Interviewer: The target is a ricin B lectin domain-containing protein from Kitasatospora.

Target sequence: MIGGAVLALTMTTAPAASAQPEGRVGQIQNLHFGRCLAVNPDQTVGLGPCVPVPPFLWDVPSEGTGQVRSLAANACLTDVDTSNPWGHAVLLPCTGDLRQVWEFTGPDGPFIKNVLTGRYLKANDSEGVYVGSQTGSHPEWAVR

Starting minibinder: MNYREYSKEDRIGIAIWLIKNIIKKASKGESKEEILKRILELIKELGLTVEEVIKGYKEEISQ

Computed backbone of the complex, before any changes:
Amino acid sequence: MIGGAVLALTMTTAPAASAQPEGRVGQIQNLHFGRCLAVNPDQTVGLGPCVPVPPFLWDVPSEGTGQVRSLAANACLTDVDTSNPWGHAVLLPCTGDLRQVWEFTGPDGPFIKNVLTGRYLKANDSEGVYVGSQTGSHPEWAVR
Amino acid sequence: MNYREYSKEDRIGIAIWLIKNIIKKASKGESKEEILKRILELIKELGLTVEEVIKGYKEEISQ
């Protein structure tokens, strides 16, 4: 009995910026590179063009602290691998996990800190997105 | 994707991003011929020429 699997097609009709975000869909631009937080085709997190289409759009908290959800993946930015000084930010199903809660320093950024780990979202010259200390490679972002 | 909704500059940026991802994944055993075919199809689907994409990439790396 396998007839129920087709119902998934009806759930794929939600376009970018469509559900009920409280007006908080935007782009997360790295201020050094001028490129935007992106969900790559392999579902990894990296940098891409600042174009208003789902791989480059995020549902972000309106002020202060909350989840950062990819519109393309419908999944939440998550700080993992807490045994190292730096780690990867990955996409996992949105839950109540504190590894998915990010504190924004101010209304416009520039820092995005994981509430559980204290590590900051950063980008490096190889277009990698990771988490680490506030100093060093390019932790400044602008939510647009 | 309906590329007519986006500027040529945006489509070039998307093309470069997708090509980088194709190349990153291709190290897993795809032939070079298959990779090139996918890249050329992508460029065509975005309404671009190879020359436009190459120019955009050179500008990106010259910063």
């Amino acid at each position: 009995m396998i007839g129920g699997a087709v119902l998934a097609l009806t759930m794929t009709t939600a376009p970018a910026a469509s559900a009920q975000p409280e007006g908080r869909v935007g782009q997360i631009q790295n201020l050094h590179f001028g490129r935007c937080l992106a969900v790559n085709p392999d579902q990894t997190v990296g940098l891409g063009p600042c174009v208003p289409v789902p791989p480059f759009l995020w549902d972000v908290p309106s002020e202060g602290t909350g989840q950062v959800r990819s519109l393309a993946a419908n999944a939440c930015l998550t700080d993992v691998d807490t045994s190292n000084p730096w780690g990867h930010a990955v996409l996992l199903p949105c839950t109540g996990d504190l590894r998915q809660v990010w504190e924004f320093t101010g209304p416009d950024g520039p820092f995005i800190k994981n509430v559980l780990t204290g590590r900051y979202l950063k980008a490096n010259d190889s277009e990698g997105v990771y988490v680490g200390s506030q100093t060093g490679s390019h932790p400044e972002w602008a939510v647009r | 994707m309906n590329y007519r909704e986006y500027s040529k500059e945006d489509r070039i940026g998307i093309a470069i991003w997708l090509i980088k991802n194709i190349i990153k994944k291709a190290s897993k055993g795809e032939s070079k011929e298959e990779i090139l075919k996918r890249i050329l199809e992508l460029i065509k689907e975005l309404g671009l020429t190879v020359e436009e994409v190459i120019k955009g990439y050179k500008e990106e790396i010259s910063q």

Every structure and binding outcome discussed here comes from computation, not from measurement.

What happens with Leu18Phe/Glu60Phe in the binder?

Designer: Predicted affinity decreases. Originally, Leu18 grazes the target's Pro41, and Glu60 sits near the target's similarly charged Glu127. The mutant has no reliable placement, and the effects of the two phenylalanines can't be separated here.

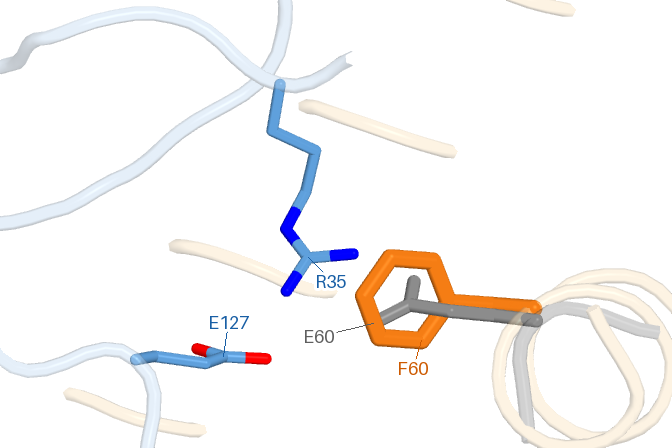
Glu60Phe is overlaid on the earlier pose beside target Arg35 and Glu127, with the old side chain gray, the new one orange and target residues blue. Dashes in these pictures mark polar contacts in a single prediction; only those that persist from model to model count as bonds in the text.

Interviewer: What about Asp10Arg/Lys20Pro?

Designer: It is predicted to bind more weakly, with no dependable pose. In the starting design, Asp10 touches target Val51 and Lys20 forms a salt bridge with target Glu127. Proline removes that positive charge and may distort the binder's first helix, though arginine could also contribute.

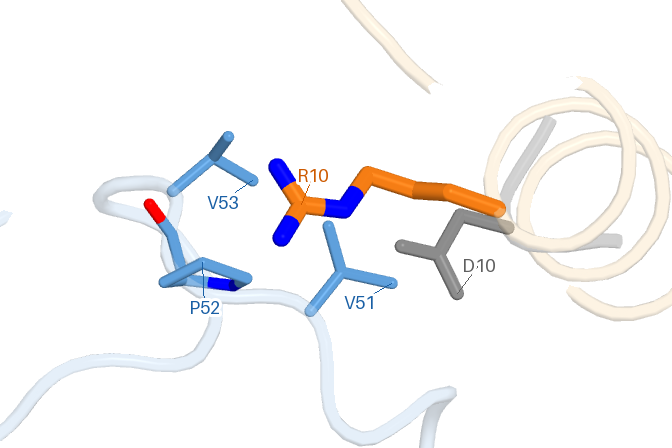
Asp10Arg is overlaid on the earlier pose beside target Val51, Pro52 and Val53.

Interviewer: And Lys20Ala alone?

Designer: That gives a predicted loss, and the binder's position becomes uncertain. Alanine suits a helix but cannot pair with target Glu127, which suggests the lysine side chain itself matters in this design.

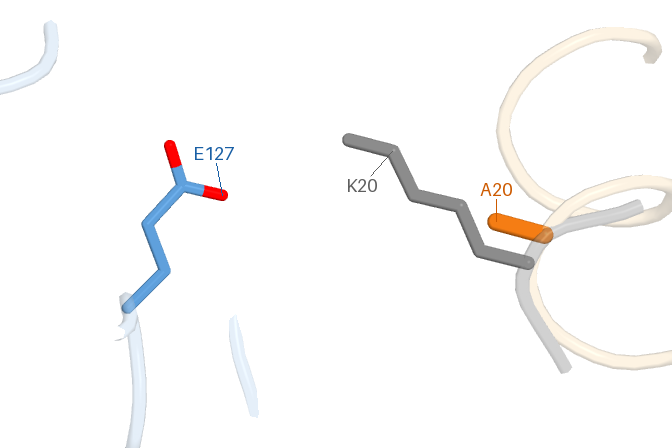
Lys20Ala is shown with target Glu127.

Interviewer: How does Asn21Asp fare?

Designer: Predicted affinity falls. Asn21 lies against target Asn40 and Pro41, while the mutant finds no settled position. Aspartate is about the same size, so its negative charge near target Asp42 may be the trouble.

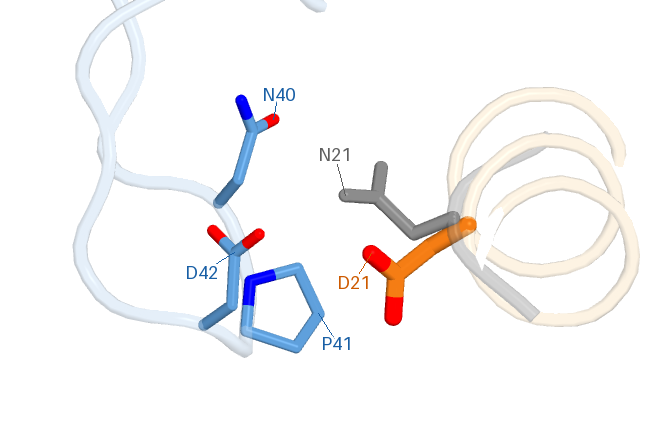
Asn21Asp is shown with target Asn40, Pro41 and Asp42.

Interviewer: What does Glu60Phe do by itself?

Designer: It is predicted to bind more weakly. Removing a like charge near target Glu127 might seem helpful, yet this mutation in the third helix leaves the binder without a convincing placement. The contacts don't explain why.

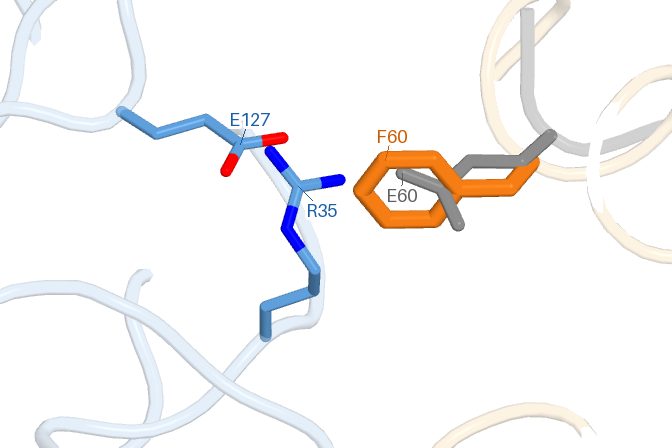
Glu60Phe is overlaid on the earlier pose near target Arg35 and Glu127.

Interviewer: What comes of Tyr6Phe/Trp17Tyr?

Designer: A predicted loss, with an uncertain pose. Tyr6, in a binder loop, rests against target Val51 and Val53. Trp17, on the first helix, hydrogen-bonds to target Asn40 and contacts the target's Pro41, Gly48, Pro49, Pro55 and Phe56. Either the missing hydroxyl at 6 or the smaller ring at 17 could be responsible.

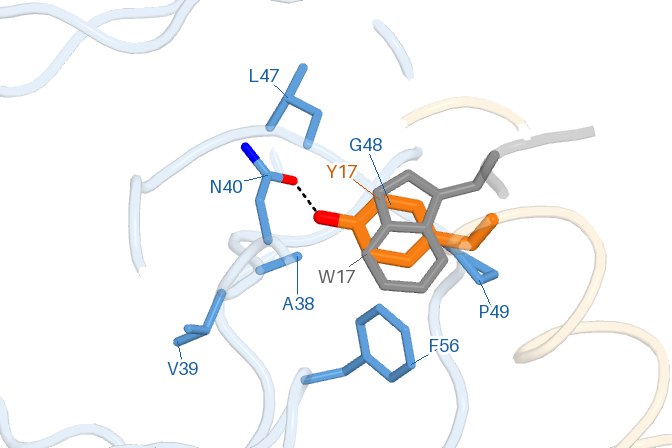
Trp17Tyr is shown among target residues including Asn40, Gly48, Pro49 and Phe56.

Interviewer: And Trp17Tyr on its own?

Designer: That is enough to lower predicted affinity, again without a trustworthy pose. Tyrosine's single ring probably cannot cover the same surface as tryptophan while also reaching target Asn40 for a hydrogen bond.

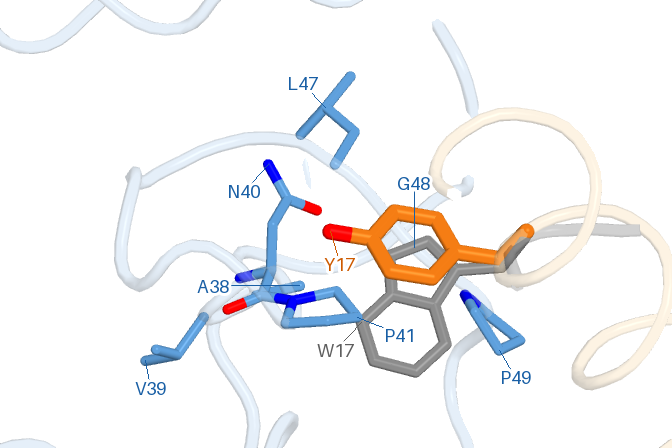
Trp17Tyr is overlaid on the earlier pose near target Asn40, Pro41, Gly48 and Pro49.

Interviewer: How about Lys20Ile/Asn21Gln?

Designer: This mutant is predicted to bind more weakly. Isoleucine cannot keep the salt bridge to target Glu127, and glutamine lengthens the side chain that meets target Asn40 and Pro41. Either could matter, and the new contacts are too uncertain to read.

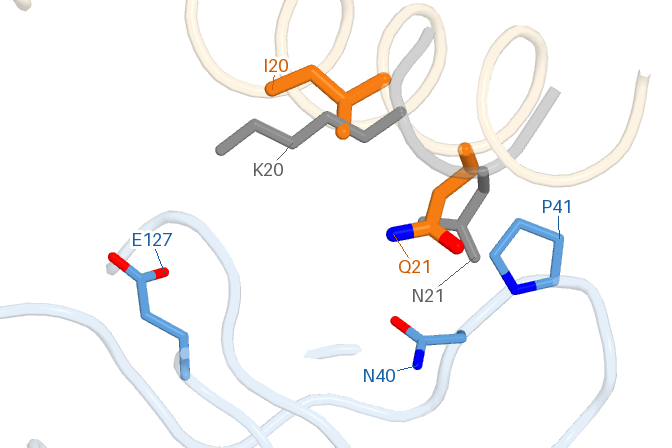
Lys20Ile/Asn21Gln is shown with target Asn40, Pro41 and Glu127.

Interviewer: What is the result for Tyr6Val/Trp17Met?

Designer: Predicted affinity drops, and no clear binding arrangement emerges. Both aromatic rings disappear, one from target Val51 and Val53, the other from the surface around target Asn40 and Pro49. The smaller replacements plausibly cover less of that area.

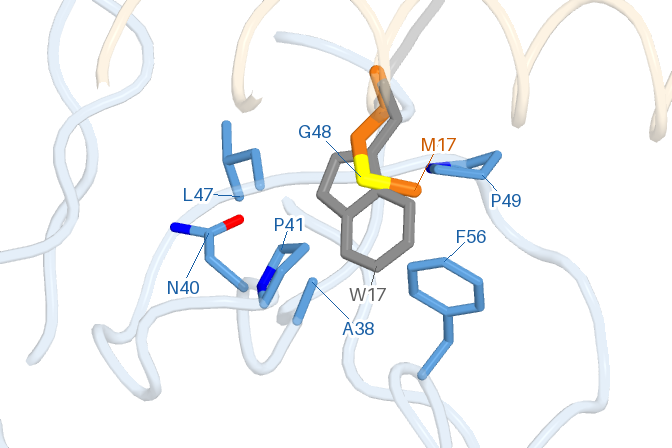
Trp17Met is overlaid on the earlier pose near target Asn40, Pro41, Pro49 and Phe56.

Interviewer: And Gly13Glu/Asn21Tyr?

Designer: The pair brings a predicted loss, so the starting design remains the current lead. Gly13 only brushes target Pro49, and glutamate would put a charge by that nonpolar ring. Tyrosine adds bulk by target Asn40 and Pro41. The mutant can't be placed reliably, and neither mutation can be singled out.

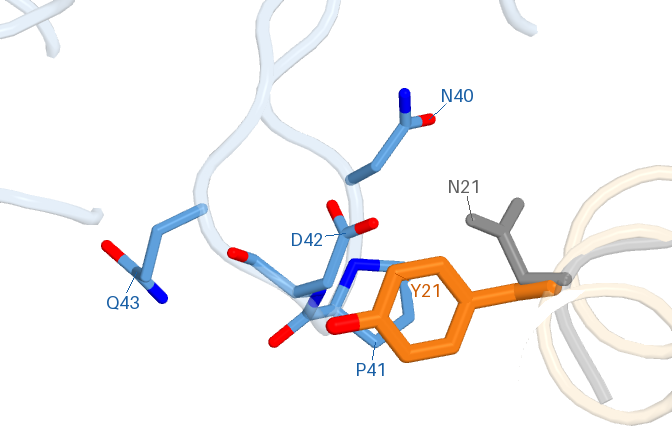
Asn21Tyr is overlaid on the earlier pose beside target Asn40, Pro41, Asp42 and Gln43.

Interviewer: What does Asp10Ile do?

Designer: It is predicted to bind much more tightly and becomes the current lead. Position 10, on the first helix, still touches target Val51, but a branched hydrocarbon probably suits that valine far better than a carboxylate, which is costly to shield from water. Nearby, binder Tyr3 gains contact with target Val53, and binder Ile14 switches from target Val51 to Val53.

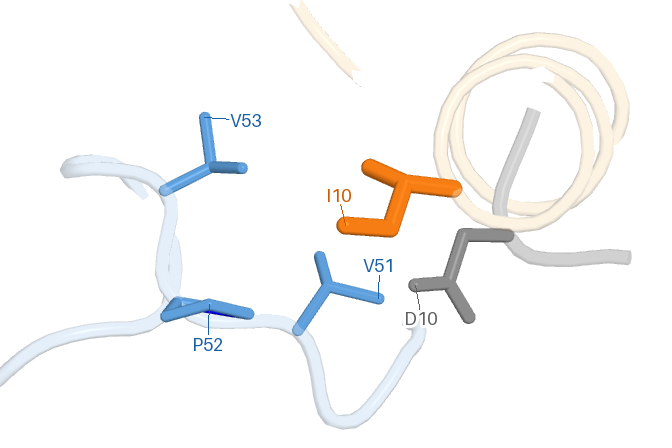
Asp10Ile is shown with target Val51, Pro52 and Val53.

Interviewer: On that background, what about Asn21Phe/Lys28Pro?

Designer: Predicted affinity increases, and both mutations carry forward. In the Asp10Ile design, Asn21 hydrogen-bonds to target Asn40 and touches target Pro41. Phenylalanine gives up the bond but lies across both residues and reaches target Asp42, so broader packing may compensate. Binder Glu60 also loses its close approach to target Glu127. Position 28 makes no lasting target contact before or after, but proline could stiffen its loop, so the credit stays with the pair.

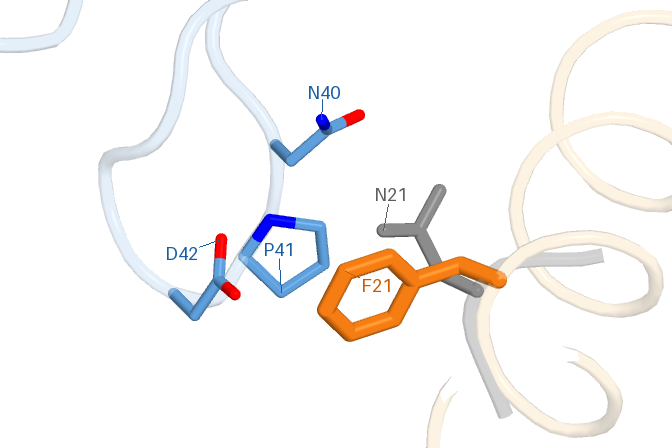
Asn21Phe is shown with target Asn40, Pro41 and Asp42.

Interviewer: How does Leu18Tyr compare with the current lead?

Designer: It shows a large predicted loss. Both side chains contact target Pro41, but binder Trp17 loses touch with target Pro55. The bulkier, more polar tyrosine may disturb its neighbor, although that small contact change hardly explains the size of the loss.

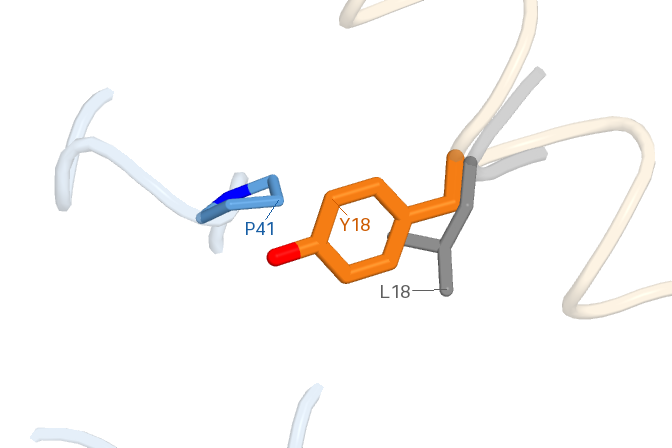
Leu18Tyr is shown with target Pro41.

Interviewer: What about Tyr6Leu/Trp17His?

Designer: That mutant is predicted to bind far more weakly and has no credible pose. In the current lead, Tyr6 meets target Val53, while Trp17 keeps its broad footprint and its hydrogen bond to target Asn40. Histidine probably covers too little surface, as with the other replacements at 17, but leucine may share the blame.

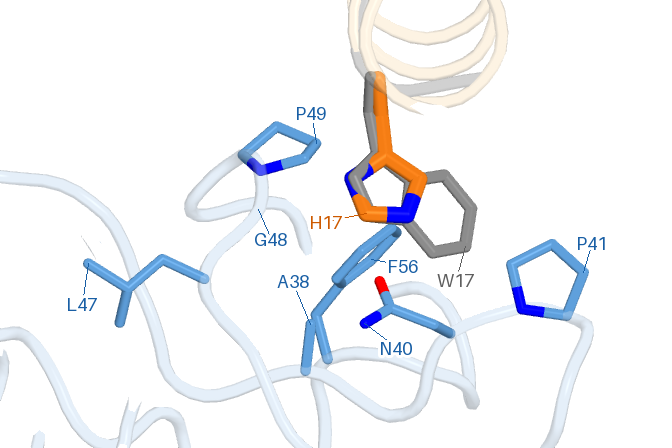
Trp17His is overlaid on the earlier pose near target Asn40, Pro41, Pro49 and Phe56.

Interviewer: And Lys20Gln/Phe21Met?

Designer: Predicted affinity decreases sharply. In the current lead, Lys20 sits near the target's positive Arg35, so glutamine, which just skims that arginine, should ease repulsion. Binder Ile10 also gains contact with target Pro52. However, methionine retains only target Asn40 from phenylalanine's footprint, losing Pro41 and Asp42. That is a plausible cause, though the mutations aren't separated.

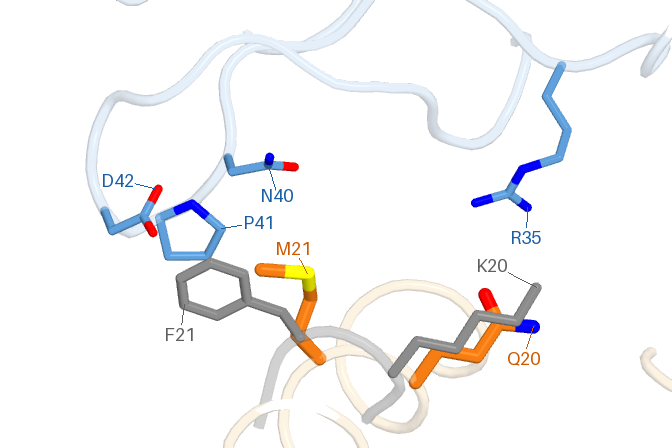
Lys20Gln/Phe21Met is shown with target Arg35, Asn40, Pro41 and Asp42.

Interviewer: What happens with Glu5Gln/Gly13Pro?

Designer: There is a predicted gain, making this the current lead. Where glycine scarcely reaches target Pro49, proline rests against it. Binder Met1 picks up target Pro55 as Trp17 lets it go, and binder Ile14 regains target Val51. Proline often disrupts helices, but may be tolerated this early in one while adding nonpolar surface. Loop position 5 has no persistent target contact either way, though its contribution can't be excluded.

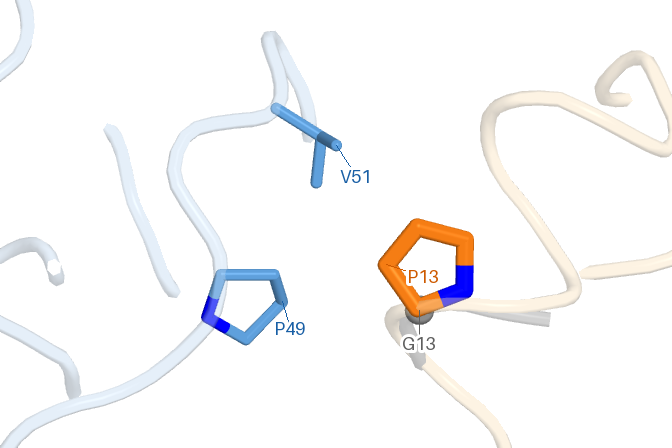
Gly13Pro is shown with target Pro49 and Val51.

Interviewer: How does Tyr6Ile fare?

Designer: It is predicted to bind much more weakly and isn't kept. Tyr6 leans on target Val53, whereas isoleucine has no stable partner. The binder shifts, its Tyr3 also loses target Val53, and its Trp17 gains target Val39. Tyrosine's reach may help hold the binder's opening loop in place.

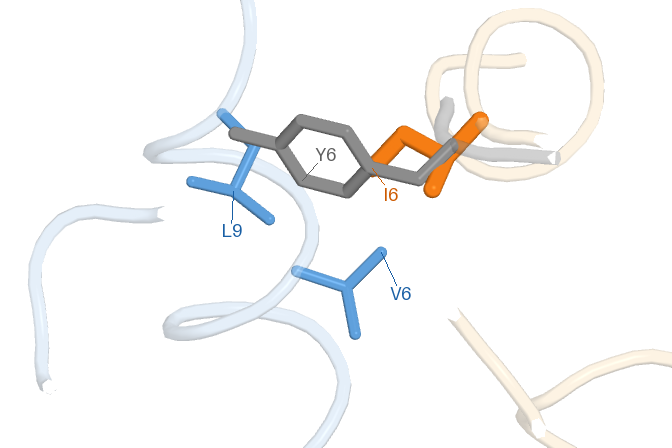
Tyr6Ile is shown with the old binder overlaid on the new pose, alongside the target's Val6 and Leu9.

Interviewer: Which design comes out best overall?

Designer: The one carrying Glu5Gln/Asp10Ile/Gly13Pro/Asn21Phe/Lys28Pro. It is predicted to bind far more tightly than the start, with a confidently modelled interface.

Its sequence is: MNYRQYSKEIRIPIAIWLIKFIIKKASPGESKEEILKRILELIKELGLTVEEVIKGYKEEISQ

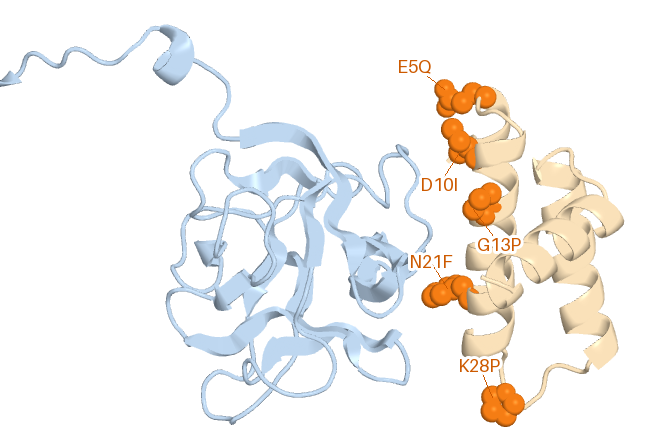
The final complex shows the target in pale blue and the binder in pale orange, with side chains that differ from the start as orange spheres.

Interviewer: So what does this target want from a binder?

Designer: The predictions favor a largely nonpolar helix face against the target's Asn40 to Asp42 stretch and its proline- and valine-rich loop from Pro49 to Phe56. Binder Trp17 spans the two, supplying a broad ring and a hydrogen bond to target Asn40.

On one side, they favor nonpolar binder residues: Ile10 against target Val51 and Pro52, Pro13 against target Pro49, and Ile14 against target Val51, Val53 and Phe56. Isoleucine at 10 has the clearest support, because its predicted gain comes from a single mutation. The binder's opening loop adds Tyr3 and Tyr6 on target Val53, and Met1 on target Pro54 and Pro55.

On the other side, the binder's Leu18 and aromatic Phe21 cover target Pro41. Salt bridges join binder Lys25 to target Asp42 and binder Glu60 to target Arg35. Binder Lys20 ends up near that same arginine, yet every mutant replacing Lys20 or Glu60 shows a predicted loss, so a nearby like charge is not enough reason to mutate.

The predictions argue against shrinking the binder's Trp17, putting aspartate at 10 or 21, swapping Leu18 for tyrosine, or trading Tyr6 for a smaller aliphatic side chain.